The target was invasion protein B from Roseobacteraceae.

Target sequence: MNLKTVLASLSFVAFASQLTAQGVPSLADGSLAMGEAVAPQAEAQAPQTAGEDITSEIIGDWDLQCAASGPEPRPCRLYQLLKDPAGTPIAEVTLFDLAVPEGEAVAGASVIVPLETLLTSQLTVTVDGENARRYPFAFCNQMGCVARIGLSADDIAKYKGGKAAQLTIVPALAPTQVVNINMSLAGFTKAFGKASGEVAE

Starting binder sequence: SEKVERQKEIVREYPDLDATKLMINVFQRQFMAGDAYLSDEEIEELYEFFKQYHPDLDRDDFIAAAKFFFRR

This is the structural model for those sequences.
Amino acid sequence: MNLKTVLASLSFVAFASQLTAQGVPSLADGSLAMGEAVAPQAEAQAPQTAGEDITSEIIGDWDLQCAASGPEPRPCRLYQLLKDPAGTPIAEVTLFDLAVPEGEAVAGASVIVPLETLLTSQLTVTVDGENARRYPFAFCNQMGCVARIGLSADDIAKYKGGKAAQLTIVPALAPTQVVNINMSLAGFTKAFGKASGEVAE
Amino acid sequence: SEKVERQKEIVREYPDLDATKLMINVFQRQFMAGDAYLSDEEIEELYEFFKQYHPDLDRDDFIAAAKFFFRR
């Protein structure tokens, strides 16, 4: 008579495999590749799968994350986990269109780098090898040291026209060296257009 | 809490701003300030304060937006 066994099991297993490979641990500890720490958004809503707390759409190398419910227009952000040439996570960027512009800034970004970063050297961002800009670090927490970046309309235009940005930091324990972190701008124009409510191409 | 009090001051700064923009602005500023978490009680307290300026503010919309910015 009855189908007594309704398989009410979770059927979105595919989302759990977003980060199967682990390198050396991410930001503060050079011993093992990641475990849990992480980008604030990848986690609980993580395999997020669309449908719990956020939606996630990969556009080029950017993860467009939007609230799965809430006000219209939905708040959104662009996320990228930055890796060294060996594929080990080393930094992350969260970028969003500012609901209320701040001075010349029409967008903001939060960049998290490793805890042992020399803060007085600041974060340098260079788009396609040109137009370097330097940003101070604002604070550190257990995830890393955070630079808060204000982006003008001209800065956003350079990101839209660029292929990559190089983020440069100085290790505190080796201050004569620099670490260059690649941030891809592949898909930035479309992802930012969607996040800001512009018409995407 | 002090996080909630900072957010209330931002709300007072923009009394005529559209409710959605105000809410997103407040949450963006707190995210940039490094506030990675608000408790359910803090979210509720903040919602009741926002309603003083925007009586039509949808509670579920507010909670969803807050959780988008402050989950870890």

All structures and effects on binding were computed predictions, not measurements.

## Design 1: Y14P and F68G

Under Y14P and F68G, predicted interaction with the target was strongly disfavoured, and no reliable binding arrangement emerged. The binder's loop residue Tyr14 had rested on target Val100. Its Phe68, in helix 4, had nestled among target Ile54, Gln65, Cys66, Ala67, Pro75, Cys76 and Arg77, with a backbone hydrogen bond to Arg77. Glycine would leave that site empty and can destabilise helices, though proline may share the blame.

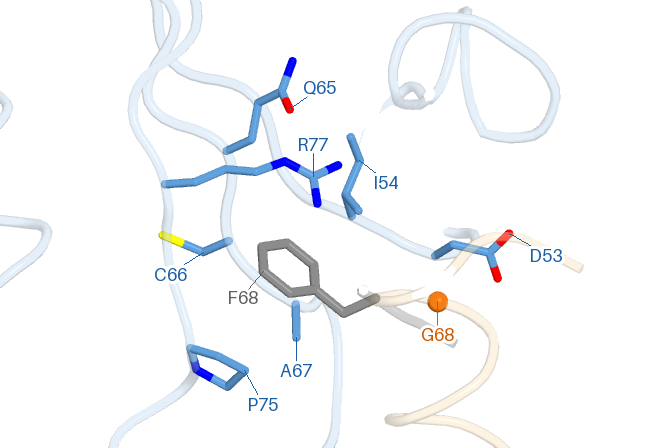
F68G overlaid on the earlier pose near target Ile54, Pro75 and Arg77, with the old side chain gray, the new one orange and target residues blue. Throughout, dashed lines are the polar contacts of just the one model drawn; a bond that most other predictions lack is treated as absent in the text.

## Design 2: F69Y

With F69Y, the design was predicted to bind much like the parent sequence. Either ring at this helix 4 position lay against target Pro75, so the added hydroxyl seemed tolerated. The swap was not kept.

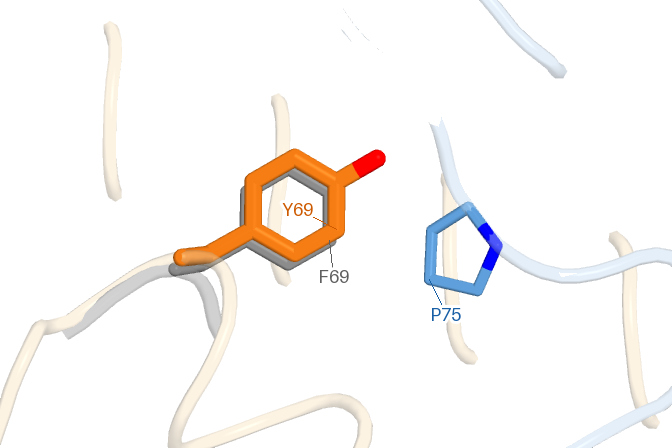
F69Y beside target Pro75, with the old binder overlaid on the new pose.

## Design 3: A65S and F68Y

A65S with F68Y appeared highly detrimental to predicted binding, leaving no dependable pose. Binder Ala65, in helix 4, had touched target Pro71. Each swap added a hydroxyl to a nonpolar contact, and burying one without a hydrogen-bond partner is costly. Either could have been responsible.

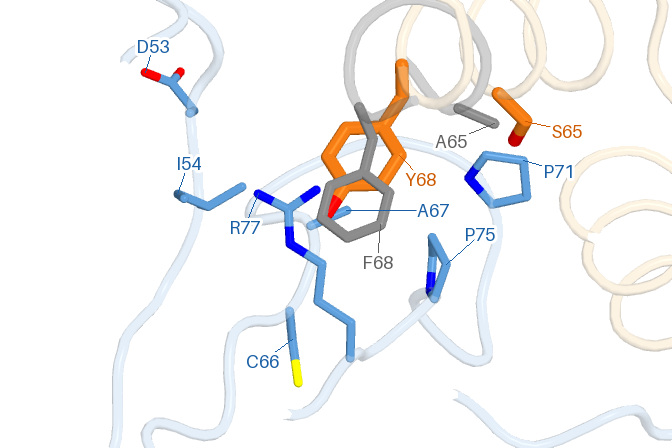
F68Y and A65S with target Ile54, Pro71, Pro75 and Arg77.

## Design 4: F68K and R71M

F68K with R71M gave far weaker computed binding and no trustworthy placement. The binder's loop residue Arg71 had only grazed target Asp53 and Arg77. The likelier cause was therefore lysine, a flexible, charged chain replacing a well-packed ring near the positive target Arg77.

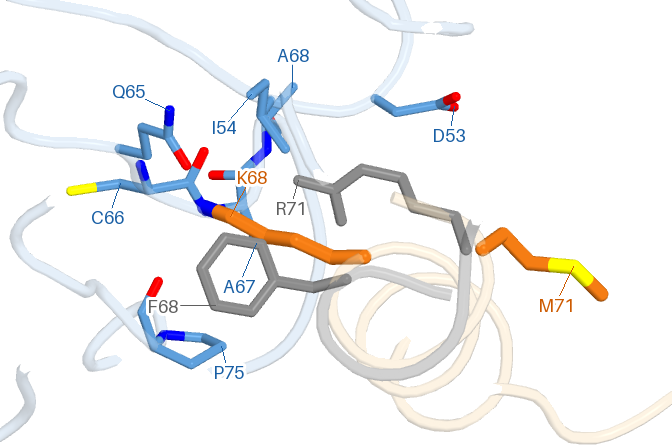
F68K and R71M overlaid on the earlier pose, with target Ile54, Ala67 and Pro75.

## Design 5: Q28L and F31V

Under Q28L and F31V, both in helix 2, predicted interaction was strongly disfavoured and the pose became uncertain. Binder Gln28 had leaned on target Phe96 and Leu98 and hydrogen-bonded to the backbone of Asp97 and Ala99. Binder Phe31 had met target Phe96 and Ser110. Leucine's side chain cannot make those bonds and valine has less reach than phenylalanine, so both losses may have mattered.

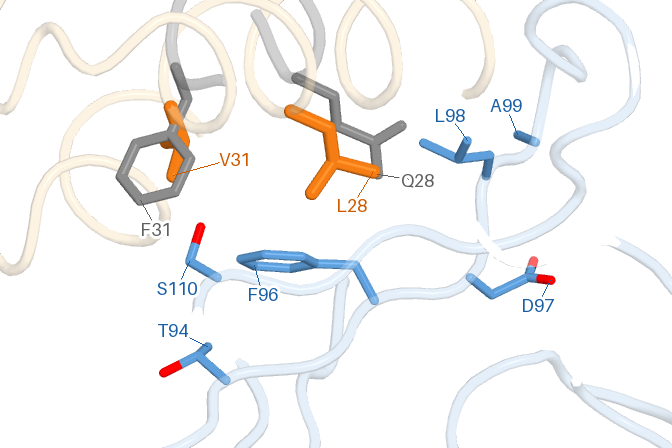
Q28L and F31V with target Phe96, Asp97, Ala99 and Ser110.

## Design 6: N25H

With N25H, the design was predicted to bind more tightly, and it became the parent sequence. Both asparagine and histidine at this helix 2 position touched target Val100. The flat imidazole may have covered the valine better while remaining polar, although no new contact explained the gain.

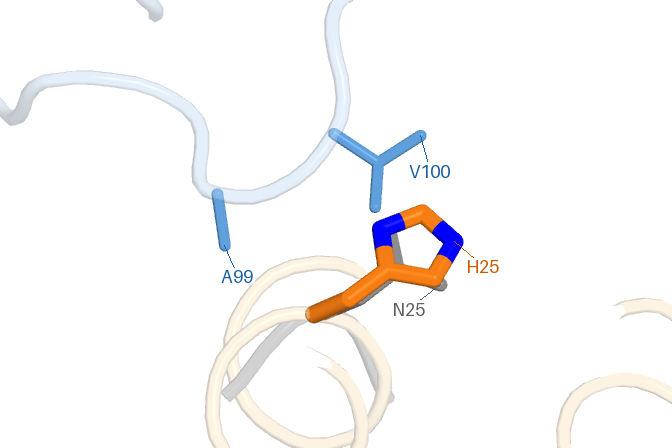
N25H with target Ala99 and Val100.

## Design 7: K67R

K67R appeared inconsequential for predicted binding and was set aside. The swap preserved a positive charge in helix 4, and neither side chain engaged the target consistently.

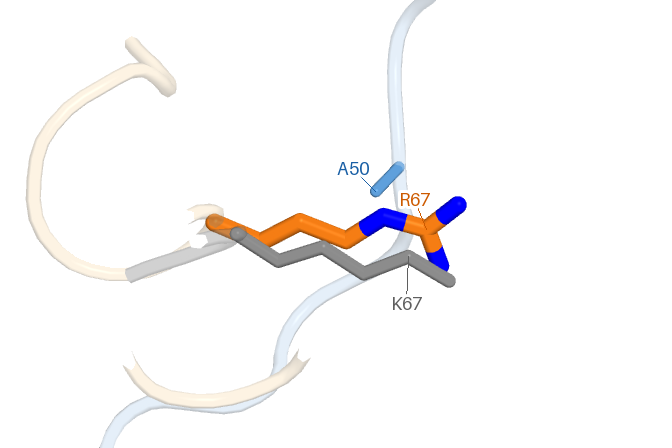
K67R with target Ala50.

## Design 8: H25F and A33F

Computed binding was weaker for H25F with A33F, both in helix 2. Binder Phe25 still touched target Val100 and also reached Glu102. Binder Ala33 had only brushed target Phe139 and Arg148, whereas Phe33 lay against Arg148 and hydrogen-bonded to it through its own backbone. Meanwhile, binder Met32 traded its packing on Arg148 for target Gly108. The new ring may have displaced a useful neighbour, but the two swaps' effects could not be separated.

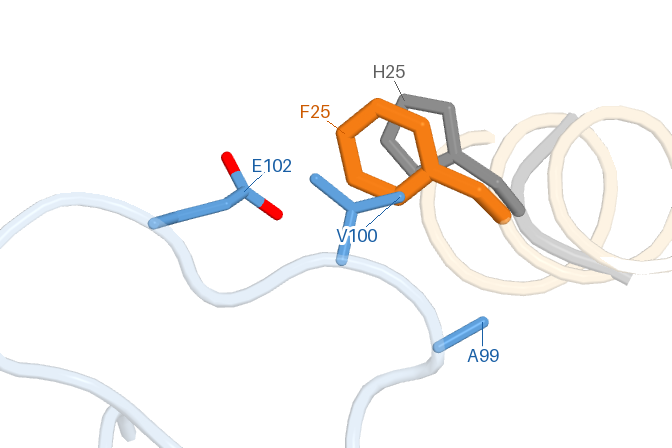
H25F with target Ala99, Val100 and Glu102.

## Design 9: M32L

Under M32L, predicted interaction was essentially unaffected, and the parent sequence stayed. Leucine gave up methionine's packing on target Ala109 and Arg148 but retained the Phe96 contact and the backbone hydrogen bond to Arg148. Those retained features apparently sufficed at this helix 2 position.

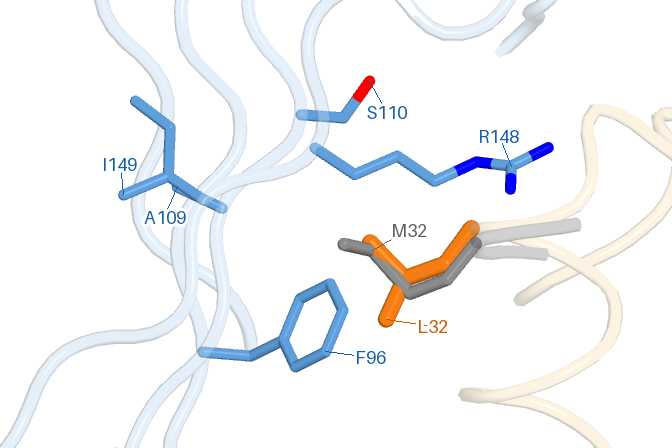
M32L with target Phe96, Ala109 and Arg148.

## Design 10: Q28R and D61N

With Q28R and D61N, the design was predicted to bind far more loosely. Binder Arg28 formed a salt bridge with target Asp97 and hydrogen bonds to the backbone of Cys76 and Asp97, but lost glutamine's bond to Ala99 and contact with Leu98. Binder Ile24, Phe31 and Met32 also lost contact with target Ala99, Thr94 and Ala109, respectively. In helix 4, binder Asn61 touched target Gly70 and Pro71 as aspartate had. This suggested that the longer arginine unsettled helix 2, though removing the negative charge at 61 may have contributed.

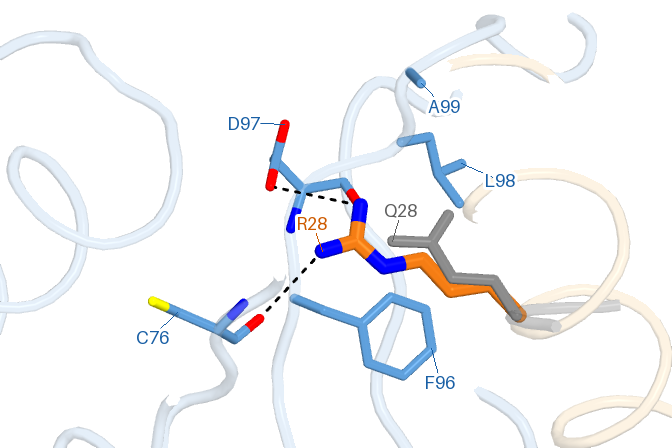
Q28R with target Cys76, Phe96, Asp97 and Ala99.

## Design 11: H25V and R72M

H25V with R72M appeared detrimental to predicted binding. Binder Val25 touched target Ala99 as well as Val100, and binder Lys21 also reached Ala99. At the binder's C-terminus, Arg72 had shared a backbone-to-backbone hydrogen bond with target Ala50, while Met72 made no lasting contact. Either swap could have caused the decline.

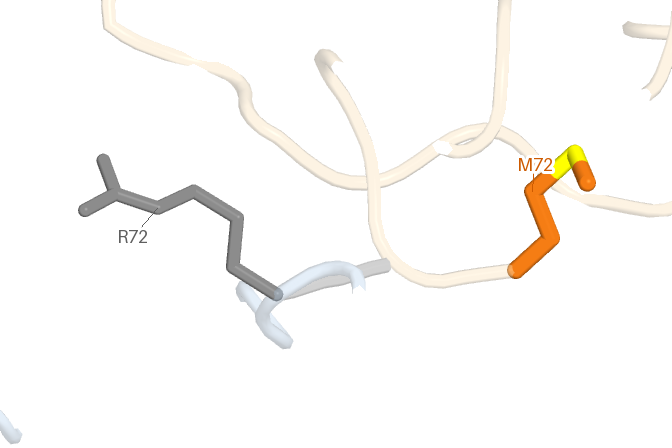
R72M, with the old binder overlaid on the new pose and no target residue close enough to draw.

## Design 12: K3A

Computed binding was practically unaltered by K3A, which was not adopted. Binder Lys3, in helix 1, had only skimmed target Glu43, and alanine lost that contact. These opposite charges seemed to contribute little.

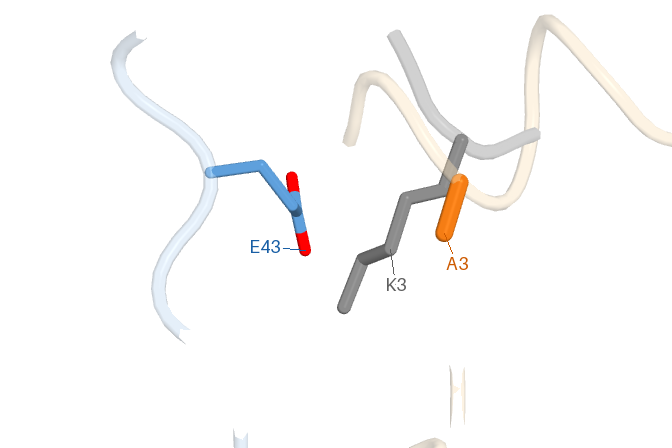
K3A with target Glu43.

## Design 13: Y37L

Under Y37L, predicted interaction was about the same, so tyrosine stayed. This binder loop residue had rested on target Gln45, whereas leucine found no regular partner. The contact with that target loop appeared dispensable.

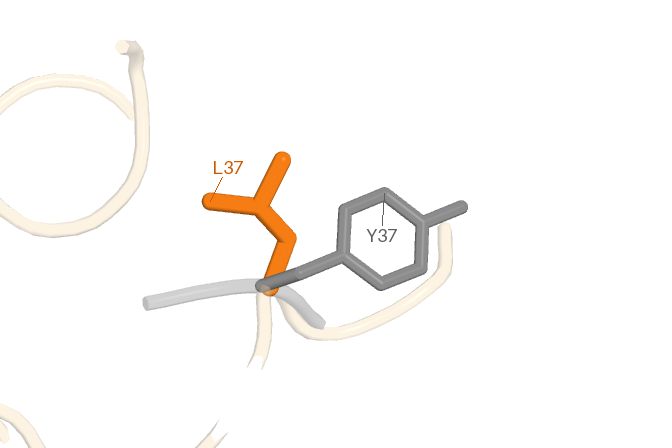
Y37L, with the old binder overlaid on the new pose and no target residue close enough to draw.

## Design 14: H25V

With H25V alone, the design was predicted to bind far more loosely. Binder Val25 again touched target Ala99 and Val100, and binder Lys21 reached Ala99. However, binder Phe31 lost target Thr94, binder Ala65 lost target Pro71, and binder Arg71 approached the like-charged target Arg77. Valine, branched close to the backbone and poorly suited to helices, may have altered how the binder sat. This swap could thus account for the decline in design 11, although why that pair suffered less was unclear.

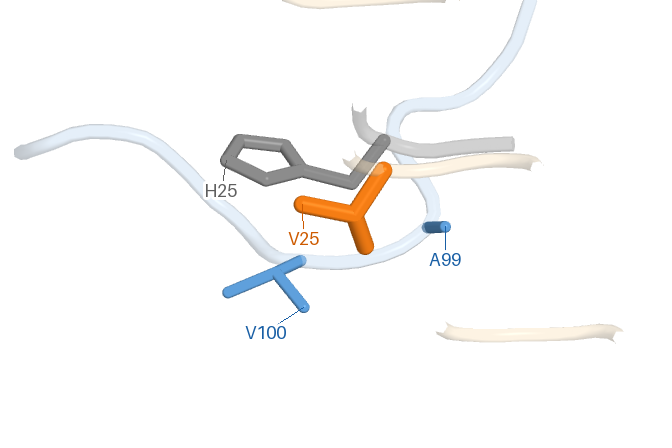
H25V with target Ala99 and Val100.

## Design 15: Q7M and K67R

Q7M with K67R appeared beneficial to predicted binding, and both entered the parent sequence. Neither glutamine nor methionine at binder position 7, in helix 1, held a contact with the target, and binder Arg67 only brushed target Gly51 and Glu52. Since K67R alone had changed little, Q7M probably mattered, by itself or in combination. The contacts did not explain how.

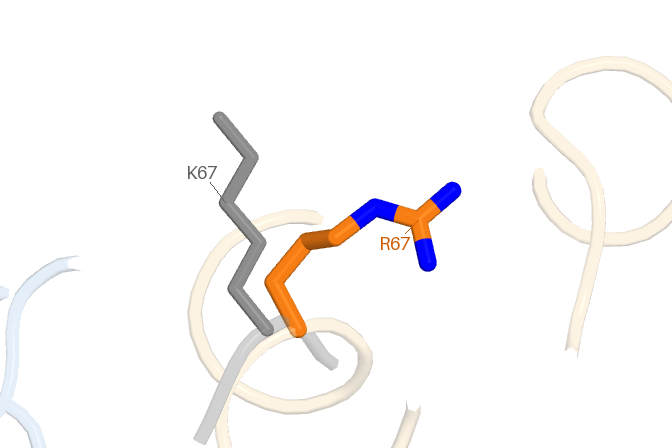
K67R, with no target residue close enough to draw.

## Design 16: Q28Y and G34Q

Computed binding was far weaker for Q28Y with G34Q. Binder Tyr28 lay against target Phe96 and Leu98 but lacked glutamine's hydrogen bonds to the target backbone. In the binder's loop, Gln34 pressed on target Phe139, which glycine had scarcely reached. The binder shifted, and its Thr20, Phe31 and Met32 lost target Pro71, Thr94 and Ala109, respectively. The missing hydrogen bonds or the loss of glycine's flexibility could have been responsible.

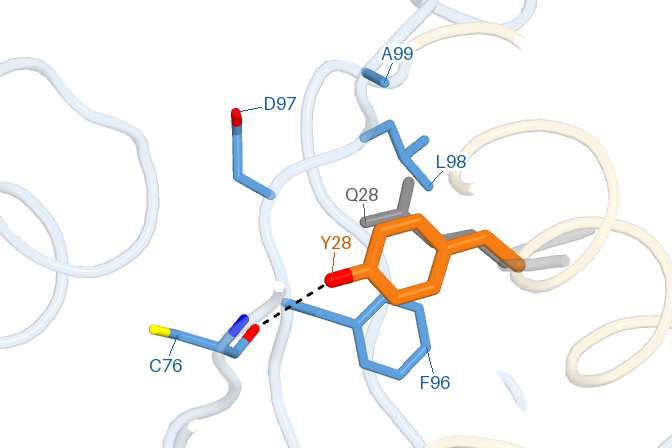
Q28Y with target Phe96, Asp97, Leu98 and Ala99.

## What the predictions favoured

The best overall was design 15, carrying Q7M, N25H and K67R. It had a confidently modelled interface and far better predicted binding than the starting binder.

Final binder sequence: SEKVERMKEIVREYPDLDATKLMIHVFQRQFMAGDAYLSDEEIEELYEFFKQYHPDLDRDDFIAAARFFFRR

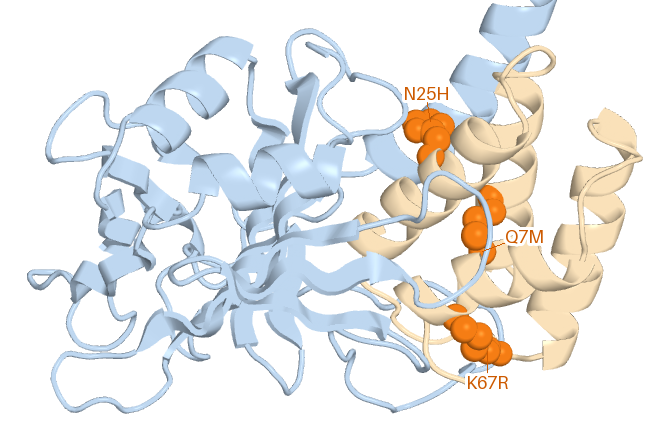
The final complex, with the target pale blue, the binder pale orange and side chains that differ from the start as orange spheres.

The predictions favoured an interface carried by binder helices 2 and 4. In helix 4, Phe68 filled the site around target Ile54, Pro75 and Arg77, while either phenylalanine or tyrosine served at 69. In helix 2, Gln28 supplied an amide suited to the target backbone at Asp97 and Ala99, and Phe31 and a flexible nonpolar residue at 32 covered target Phe96. Histidine was the best residue tried at 25, beside target Val100. Binder Thr20, Met23, Asp61 and Ala65 surrounded target Pro71, while Lys3 and Tyr37 seemed dispensable.

The clearest swap to avoid was valine at 25. Every replacement of Gln28 or Phe68 also accompanied a large predicted loss, although each came with a second swap. Preserving that amide and that ring looked more valuable than adding bulk or a salt bridge.